# A nanobody against an ABM domain-containing protein

The starting design is a 119-residue nanobody set against a largely helical face of an ABM domain-containing protein from Rhodobacterales. All structures and binding outcomes here are computed, with none measured.

Target sequence: MSDAMHGNLFAINIRPECRQAFLDASIFEAQSVVSEELGVFQFQVMVDAADPNRFYFYEVFRDEAAVQAHRDTSAFKNWWDSIQPMLESEIEIIANMRTVFPSAKGFEIQKPGLLQW

Starting nanobody: EVQLVESGGGVVQPGGSLRLSCAASGSILSINFLAWYRQAPGKQRELVALISGGFPGGSADSVKGRFTISRVNAKDTVYLQMNSLRPEDTALYYCYMLRVRGKNAAEYWGQGTLVTVSS

The predicted pose of the binder on its target:
Amino acid sequence: MSDAMHGNLFAINIRPECRQAFLDASIFEAQSVVSEELGVFQFQVMVDAADPNRFYFYEVFRDEAAVQAHRDTSAFKNWWDSIQPMLESEIEIIANMRTVFPSAKGFEIQKPGLLQW
Amino acid sequence: EVQLVESGGGVVQPGGSLRLSCAASGSILSINFLAWYRQAPGKQRELVALISGGFPGGSADSVKGRFTISRVNAKDTVYLQMNSLRPEDTALYYCYMLRVRGKNAAEYWGQGTLVTVSS
């Protein structure tokens, strides 16, 4: 059985006035995804190092069915609707990907424990 | 221009309930993002609940199951039902609304209503 998972990377440019509302809504959505969707292995919201209004979503799903299940949630649909007026430009799909490393099992054990600084 | 006025704050014992109201001076039908934030002394402001578009409303993990946001468009009012209150819920609670029309975006904040949870 293949261990390759489905990765998505997309970028969103946000109107400066909407930056904080976008962050709050997106963290709220990300928390729901992580806690409730068994088919989501990673869901990261990151901001561009140079442009504070450009955000990247990096997502790892078990398979295509998990991607579809995510898009069918009320949480996703509501997030999608709420952010449309906040967009400075169309959402950019950077890549649809398949994992090479780690495997699904390896992901679980790759960095166990807490970050220490 | 929309003005927001919060009410319903007060002093309550742990385990008690309060209902906060946010009355808007104009129609909230055109508002796409409605939220409650709170700020405790010495801490950063944090989102506690939000409601948008077709979303039925949600609460932050720290208050999930205890706080419920709702809106009544006919009254131009947003509510926060707060149950099972804890001392750590003590904060100044703010109503927030974001309106976007074309290139224009406007943020509206209330002045806040104080909630104190103490025995």
């Amino acid at each position: 059985m293949s261990d390759a998972m489905h990765g998505n990377l997309f970028a969103i440019n946000i109107r400066p006035e909407c930056r904080q509302a976008f962050l709050d809504a997106s963290i709220f959505e990300a928390q729901s995804v992580v806690s409730e969707e068994l088919g989501v292995f990673q869901f990261q919201v990151m901001v561009d190092a140079a442009d504070p209004n450009r955000f990247y979503f990096y997502e790892v799903f078990r398979d295509e069915a998990a991607v579809q299940a995510h898009r069918d949630t009320s949480a996703f649909k509501n997030w999608w609707d709420s952010i449309q007026p906040m967009l400075e430009s169309e959402i950019e799909i950077i890549a649809n990907m398949r994992t090479v490393f780690p495997s699904a099992k390896g992901f679980e054990i790759q960095k166990p424990g807490l970050l220490q600084w | 221009e929309v003005q927001l006025v919060e009410s319903g704050g007060g002093v309550v014992q742990p385990g008690g309930s309060l209902r906060l109201s946010c009355a808007a001076s104009g129609s909230i039908l055109s508002i796409n993002f409605l939220a409650w934030y709170r700020q405790a002394p010495g801490k950063q402001r944090e989102l506690v609940a939000l409601i948008s578009g077709g979303f039925p409303g949600g609460s932050a993990d720290s208050v999930k199951g205890r706080f419920t946001i709702s809106r009544v468009n006919a009254k131009d009012t947003v509510y926060l039902q707060m149950n099972s209150l804890r001392p750590e819920d003590t904060a100044l609670y703010y109503c927030y609304m974001l309106r976007v029309r074309g290139k224009n975006a406007a943020e509206y904040w209330g002045q806040g209503t104080l909630v104190t949870v103490s025995s």

Numbering is sequential along each chain, without an antibody scheme, and residues belong to the nanobody unless labelled as the target's.

In CDR1, N32 and F33 cover target P85, A21 and M86. Framework Y37 hydrogen-bonds to target D24, and CDR2 lies against target F28, N78 and S82. CDR3 reaches target R15, E17, C18, P85 and M86. Each variant is built on and compared with the template, the best design so far.

## 1. Positions 33 and 96

Q: What do F33S in CDR1 and Y96V in CDR3 do?

A: The variant is a poorer predicted binder, with no reliable pose. F33 rests on target A21 and M86, while Y96 only grazes target A21. Removing both rings probably strips cover from this nonpolar patch.

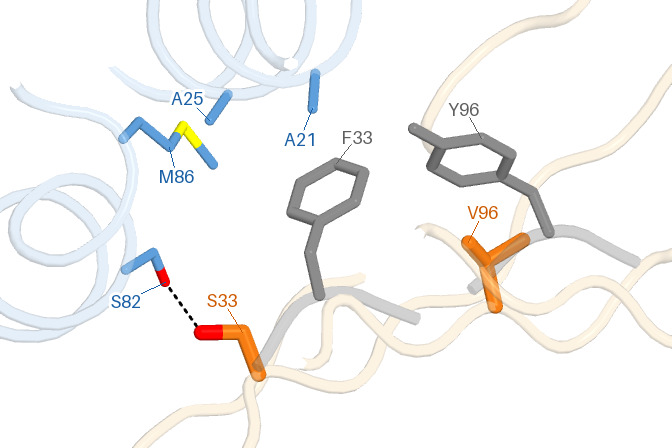
F33S and Y96V near target A21, A25, S82 and M86, with old side chains gray, new ones orange and target residues blue. The close-ups each come from a single predicted structure, whose polar contacts are dashed; the text follows the consensus of the predictions, so the two can differ.

## 2. Positions 50 and 54

Q: How do L50M and G54R fare in CDR2?

A: They are predicted to improve binding and enter the template. L50 contacts target F28, while the longer, flexible methionine also reaches target A25. G54 skims target N78, and R54 finds no stable partner. Broader packing is a plausible cause, though neither substitution is tested alone.

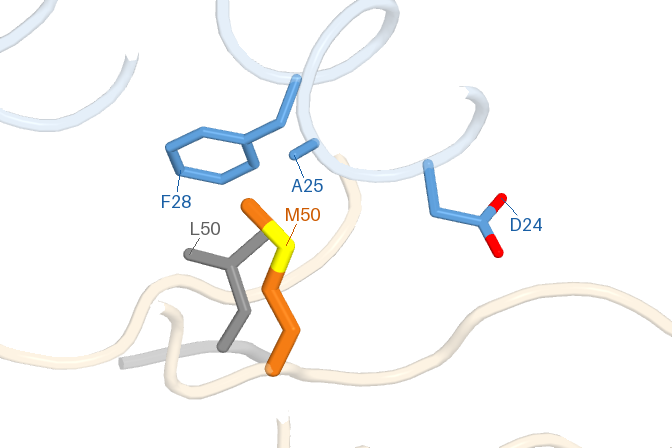
L50M beside target D24, A25 and F28.

## 3. Positions 59 and 96

Q: What follows from S59E in CDR2 with Y96S?

A: The calculation disfavors the pair. Position 59 still only brushes target F28, but S96 loses tyrosine's light contact with target E17, Q20 and A21. The pose shifts, and S52 trades its hydrogen bond to target S82 for one to target N78. The ring may help seat the nanobody.

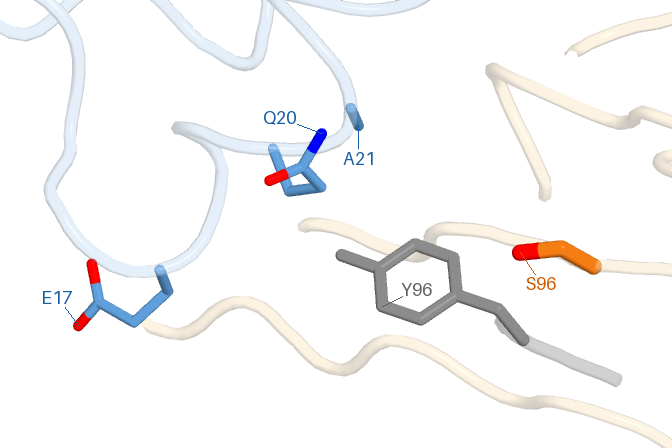
Y96S near target E17, Q20 and A21.

## 4. Positions 50 and 100

Q: What about M50Y with V100D in CDR3?

A: The modelled interaction gets much weaker, and no dependable pose emerges. Tyrosine may crowd the space M50 fills by target A25 and F28. Aspartate puts a charge where V100 meets nonpolar target P85. Either could be responsible.

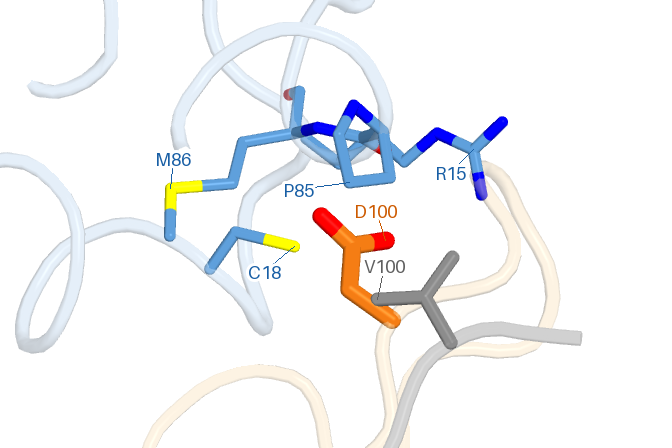
V100D, overlaid on the earlier pose, near target R15, C18, P85 and M86.

## 5. Position 32

Q: What does N32I do alone?

A: It is predicted to boost binding greatly and joins the template. Asparagine has only glancing contact with target P85 by now, whereas isoleucine packs against target P85 and M86, likely suiting their hydrophobic surface. Y96 also settles against target Q20.

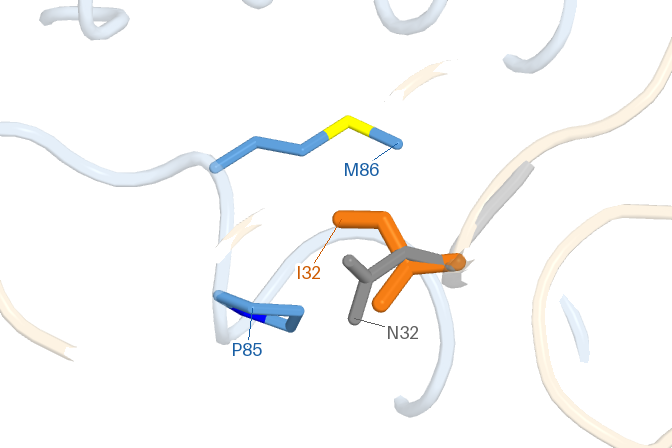
N32I beside target P85 and M86.

## 6. Positions 58 and 104

Q: How do G58N in CDR2 and N104R in CDR3 compare?

A: They are predicted to impair binding. N58 meets target F28 more fully than glycine, and position 104 stays at the fringe of target R15. K103 loses its backbone hydrogen bond to target R15, which may contribute.

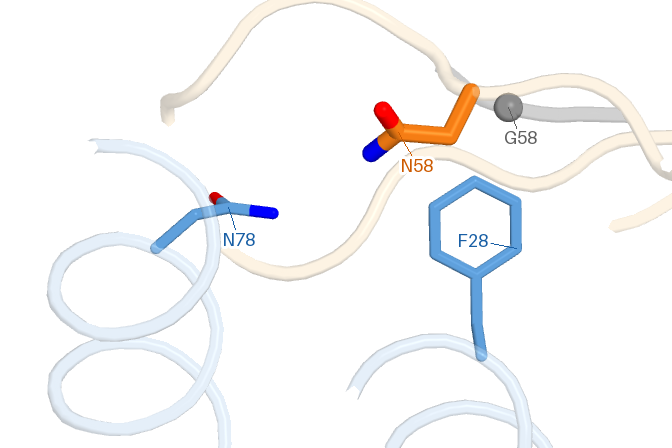
G58N near target F28 and N78.

## 7. Position 104

Q: And N104R by itself?

A: Predicted binding is essentially unchanged, so the template stays. Both side chains merely graze target R15. This suggests the previous setback comes from G58N or from the combination.

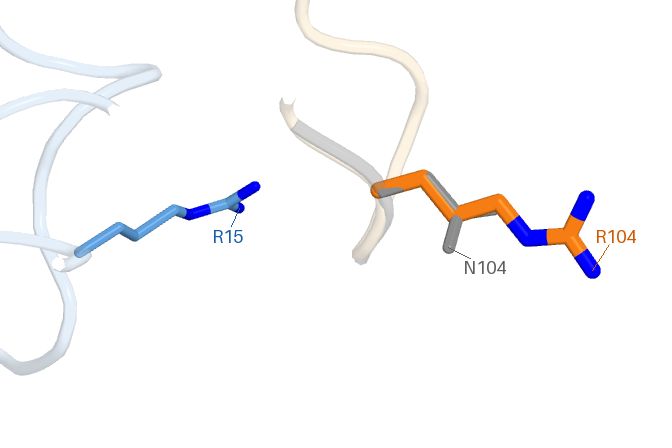
N104R near target R15.

## 8. Positions 55 and 96

Q: What happens with F55S in CDR2 and Y96N?

A: The result is a far poorer predicted binder. S55 still meets target N78, but N96 gives up tyrosine's packing on target Q20. Y37 also leaves target Q20, and E107 leaves target E17. Smaller polar side chains probably cannot replace the rings' broad surfaces.

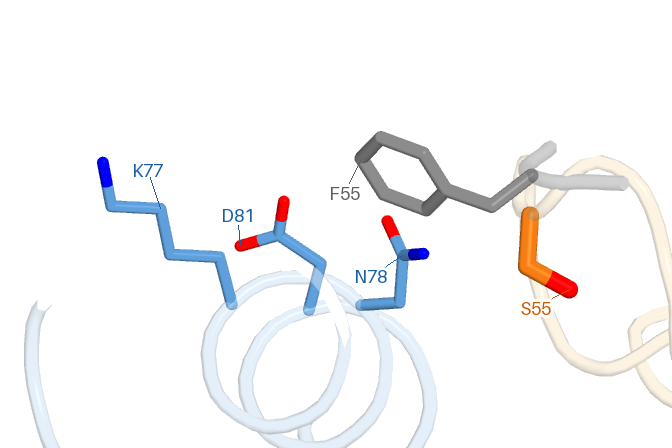
F55S near target K77, N78 and D81.

## 9. Positions 32 and 53

Q: What comes of I32D with G53S in CDR2?

A: The modelled interaction gets stronger, and both pass into the template. D32 exchanges isoleucine's packing on target P85 and M86 for contact with target D81 and a backbone hydrogen bond to target S82. S53 loses glycine's faint touch on target S82.

Placing aspartate beside target D81 should be unfavorable, so compensation elsewhere seems likely. F33 gains packing on target A25, S82 and M86, and R54 now forms a salt bridge with target D81. F55 moves from target N78 to target K77 and D81.

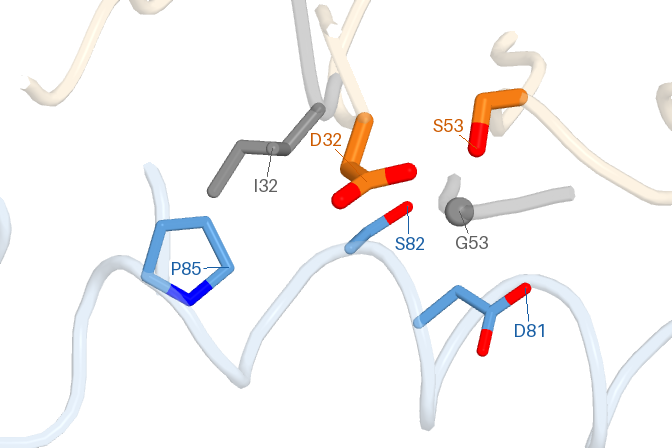
I32D and G53S near target D81, S82 and P85, with the old binder overlaid on the new pose.

## 10. Positions 58 and 104

Q: How do G58N and N104R behave on this template?

A: The calculation has no clear preference. Glycine only skims the target, while N58 packs on target F28 and A75 and hydrogen-bonds to target S74 and N78. Losing D32's backbone bond to target S82 may cancel that gain. Position 104 stays peripheral.

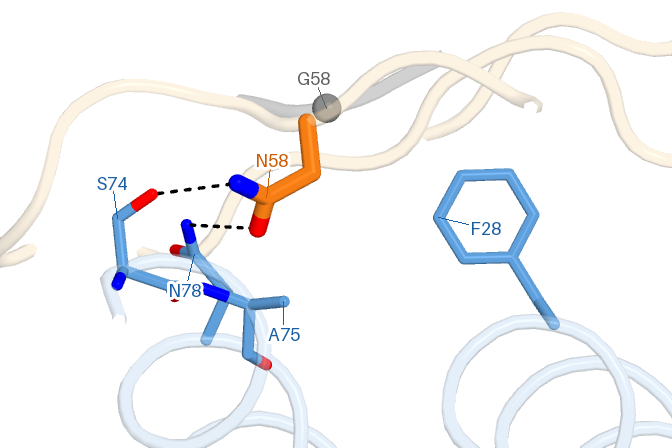
G58N among target F28, S74, A75 and N78.

## 11. Positions 58 and 103

Q: What if G58N accompanies K103G in CDR3?

A: Predicted binding stays about level. N58 makes the same new contacts, and D32 again loses its bond to target S82. G103 keeps the backbone bond to target R15, although G102 loses its own.

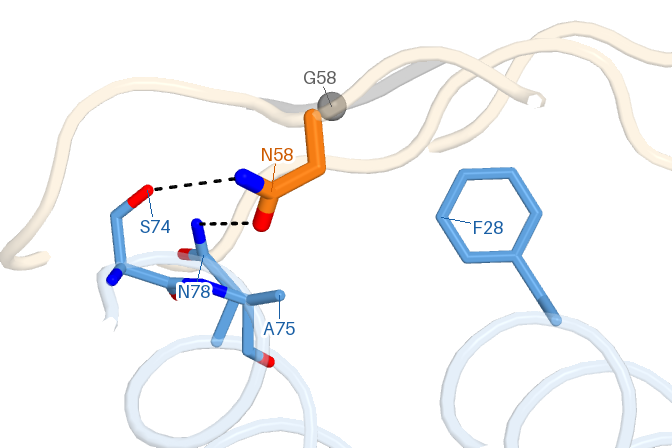
G58N beside target F28, S74, A75 and N78.

## 12. Positions 51 and 52

Q: How do I51Y and S52Q fare in CDR2?

A: They are predicted to diminish binding sharply. S52 hydrogen-bonds to target N78 and nestles against target D81, whereas Q52 just brushes target F28 and N78. Y51 loses isoleucine's slight contact with target N78. The pose shifts and F33 leaves target A25, suggesting the larger residues do not fit.

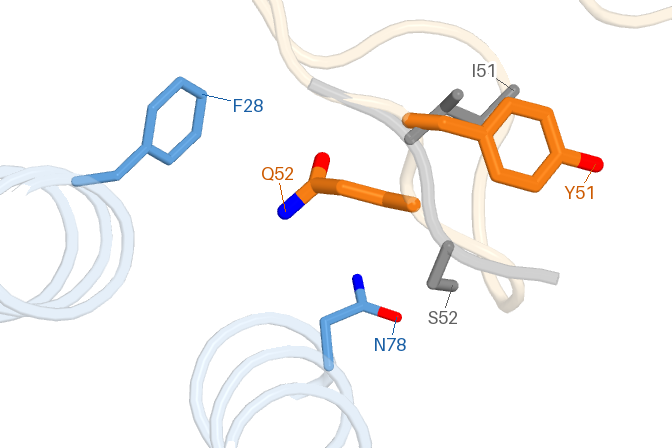
I51Y and S52Q near target F28 and N78, with the old binder overlaid on the new pose.

## 13. Positions 103 and 104

Q: What do K103G and N104R do together?

A: The modelled interaction is about as strong as before. Position 103 retains its backbone bond to target R15, while G102's disappears. Position 104 grazes target E17 in place of target R15, forming no salt bridge.

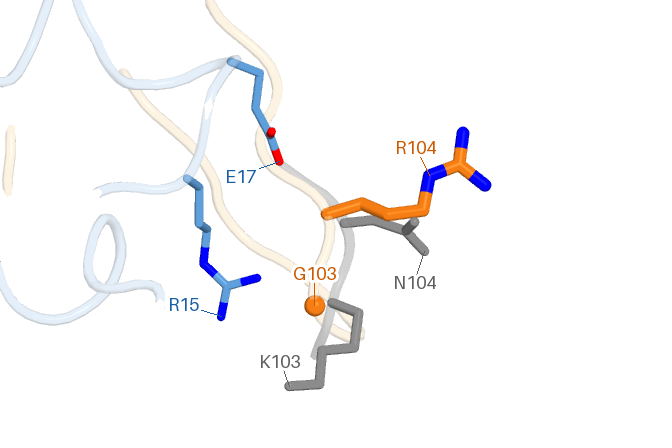
K103G and N104R near target R15 and E17.

## 14. Position 103

Q: And K103G alone?

A: It makes little predicted difference. Glycine preserves the bond to target R15, which needs only the backbone. G102's bond is lost again, apparently at little cost.

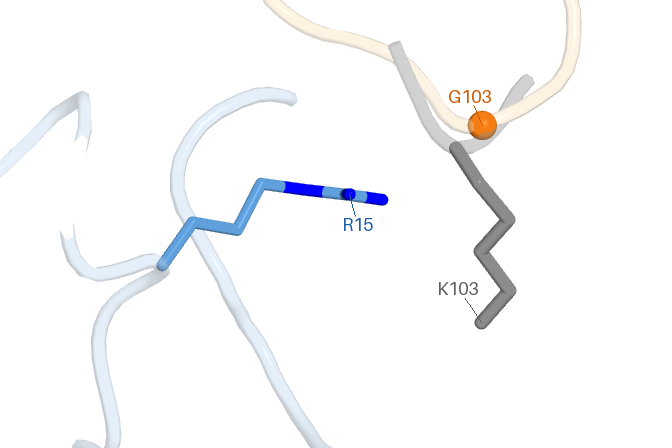
K103G beside target R15.

## 15. Position 29

Q: What does L29S do in CDR1?

A: The calculation rates it on a par with the template. Neither leucine nor serine keeps contact with the target, which likely explains the tolerance.

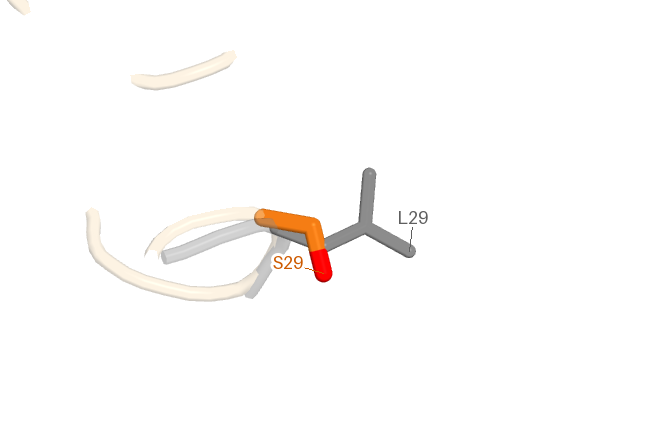
L29S, with no target residue close enough to draw.

## 16. Positions 55 and 104

Q: What follows from F55Y with N104I?

A: Predicted binding holds steady. Tyrosine preserves the ring's packing on target K77 and D81, and isoleucine, like asparagine, scarcely reaches target R15.

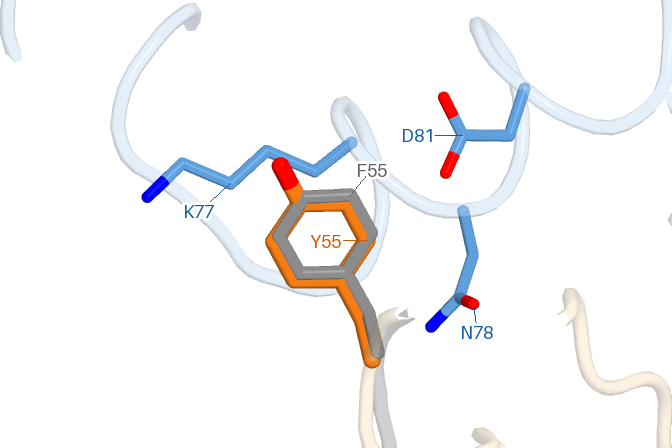
F55Y near target K77, N78 and D81.

## 17. Positions 50 and 54

Q: What about M50L with R54Y?

A: The pair is strongly disfavored by the calculation, which finds no trustworthy pose. It removes M50, which spans target A25 and F28, and R54's salt bridge to target D81. Leucine permits a pose in the starting design, so suspicion falls on the lost positive charge, which may offset D32. That remains an inference.

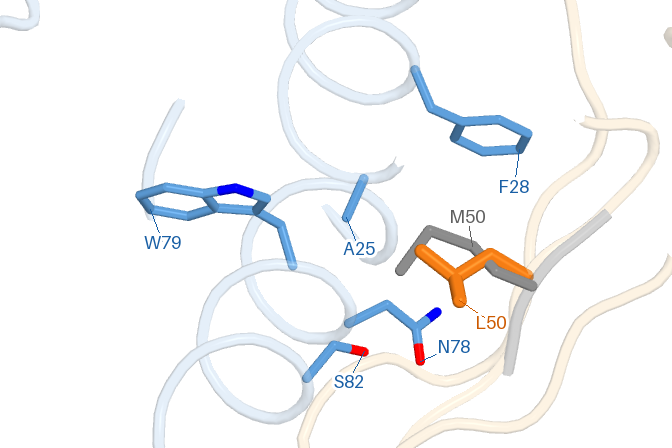
M50L, overlaid on the earlier pose, near target A25, F28, N78, W79 and S82.

## 18. Positions 29 and 58

Q: How do L29S and G58N combine?

A: The modelled interaction hardly changes. Position 29 remains out of contact. N58 again engages target F28, S74, A75 and N78, and framework K64 gains packing on target E36, but D32 loses its bond to target S82.

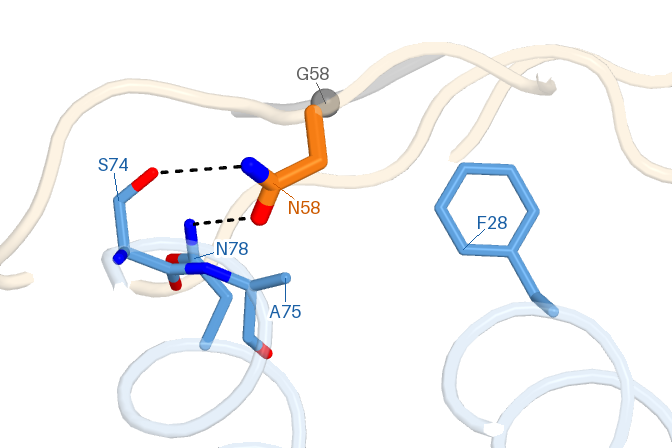
G58N near target F28, S74, A75 and N78.

## The resulting design

Variant 9 is the best overall, carrying N32D, L50M, G53S and G54R. It is a far better predicted binder than the start, with a confidently modelled interface.

Final nanobody: EVQLVESGGGVVQPGGSLRLSCAASGSILSIDFLAWYRQAPGKQRELVAMISSRFPGGSADSVKGRFTISRVNAKDTVYLQMNSLRPEDTALYYCYMLRVRGKNAAEYWGQGTLVTVSS

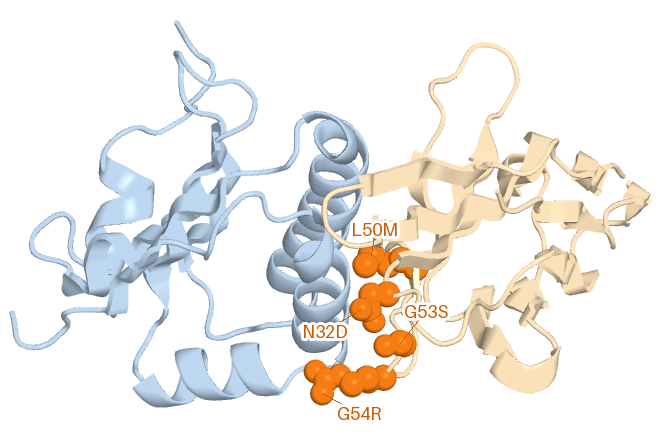
The final complex, with the target pale blue, the binder pale orange and side chains that differ from the start as orange spheres.

## What this target wants

The predictions favor hydrophobic cover for target A21, A25, F28, P85 and M86, supplied by aromatic F33, flexible M50 and aliphatic L47, L98 and V100. Around this, they favor a small hydrogen-bonding S52 at target N78, positive R54 at target D81 and an aromatic ring at position 55. Y37 bonds to target D24, K64 pairs with target E36, and the CDR3 backbone meets target R15.

Position 32 depends on context: isoleucine is favored over asparagine, and aspartate does better still when paired with S53. Positions 29, 103 and 104 tolerate the changes tried, while N58 adds contacts without predicted benefit.

The calculations argue against shrinking F33, F55 or Y96, enlarging positions 50 to 52 beyond the final residues, charging position 100 or removing R54's charge. These warnings all come from paired substitutions, so each position's share is uncertain.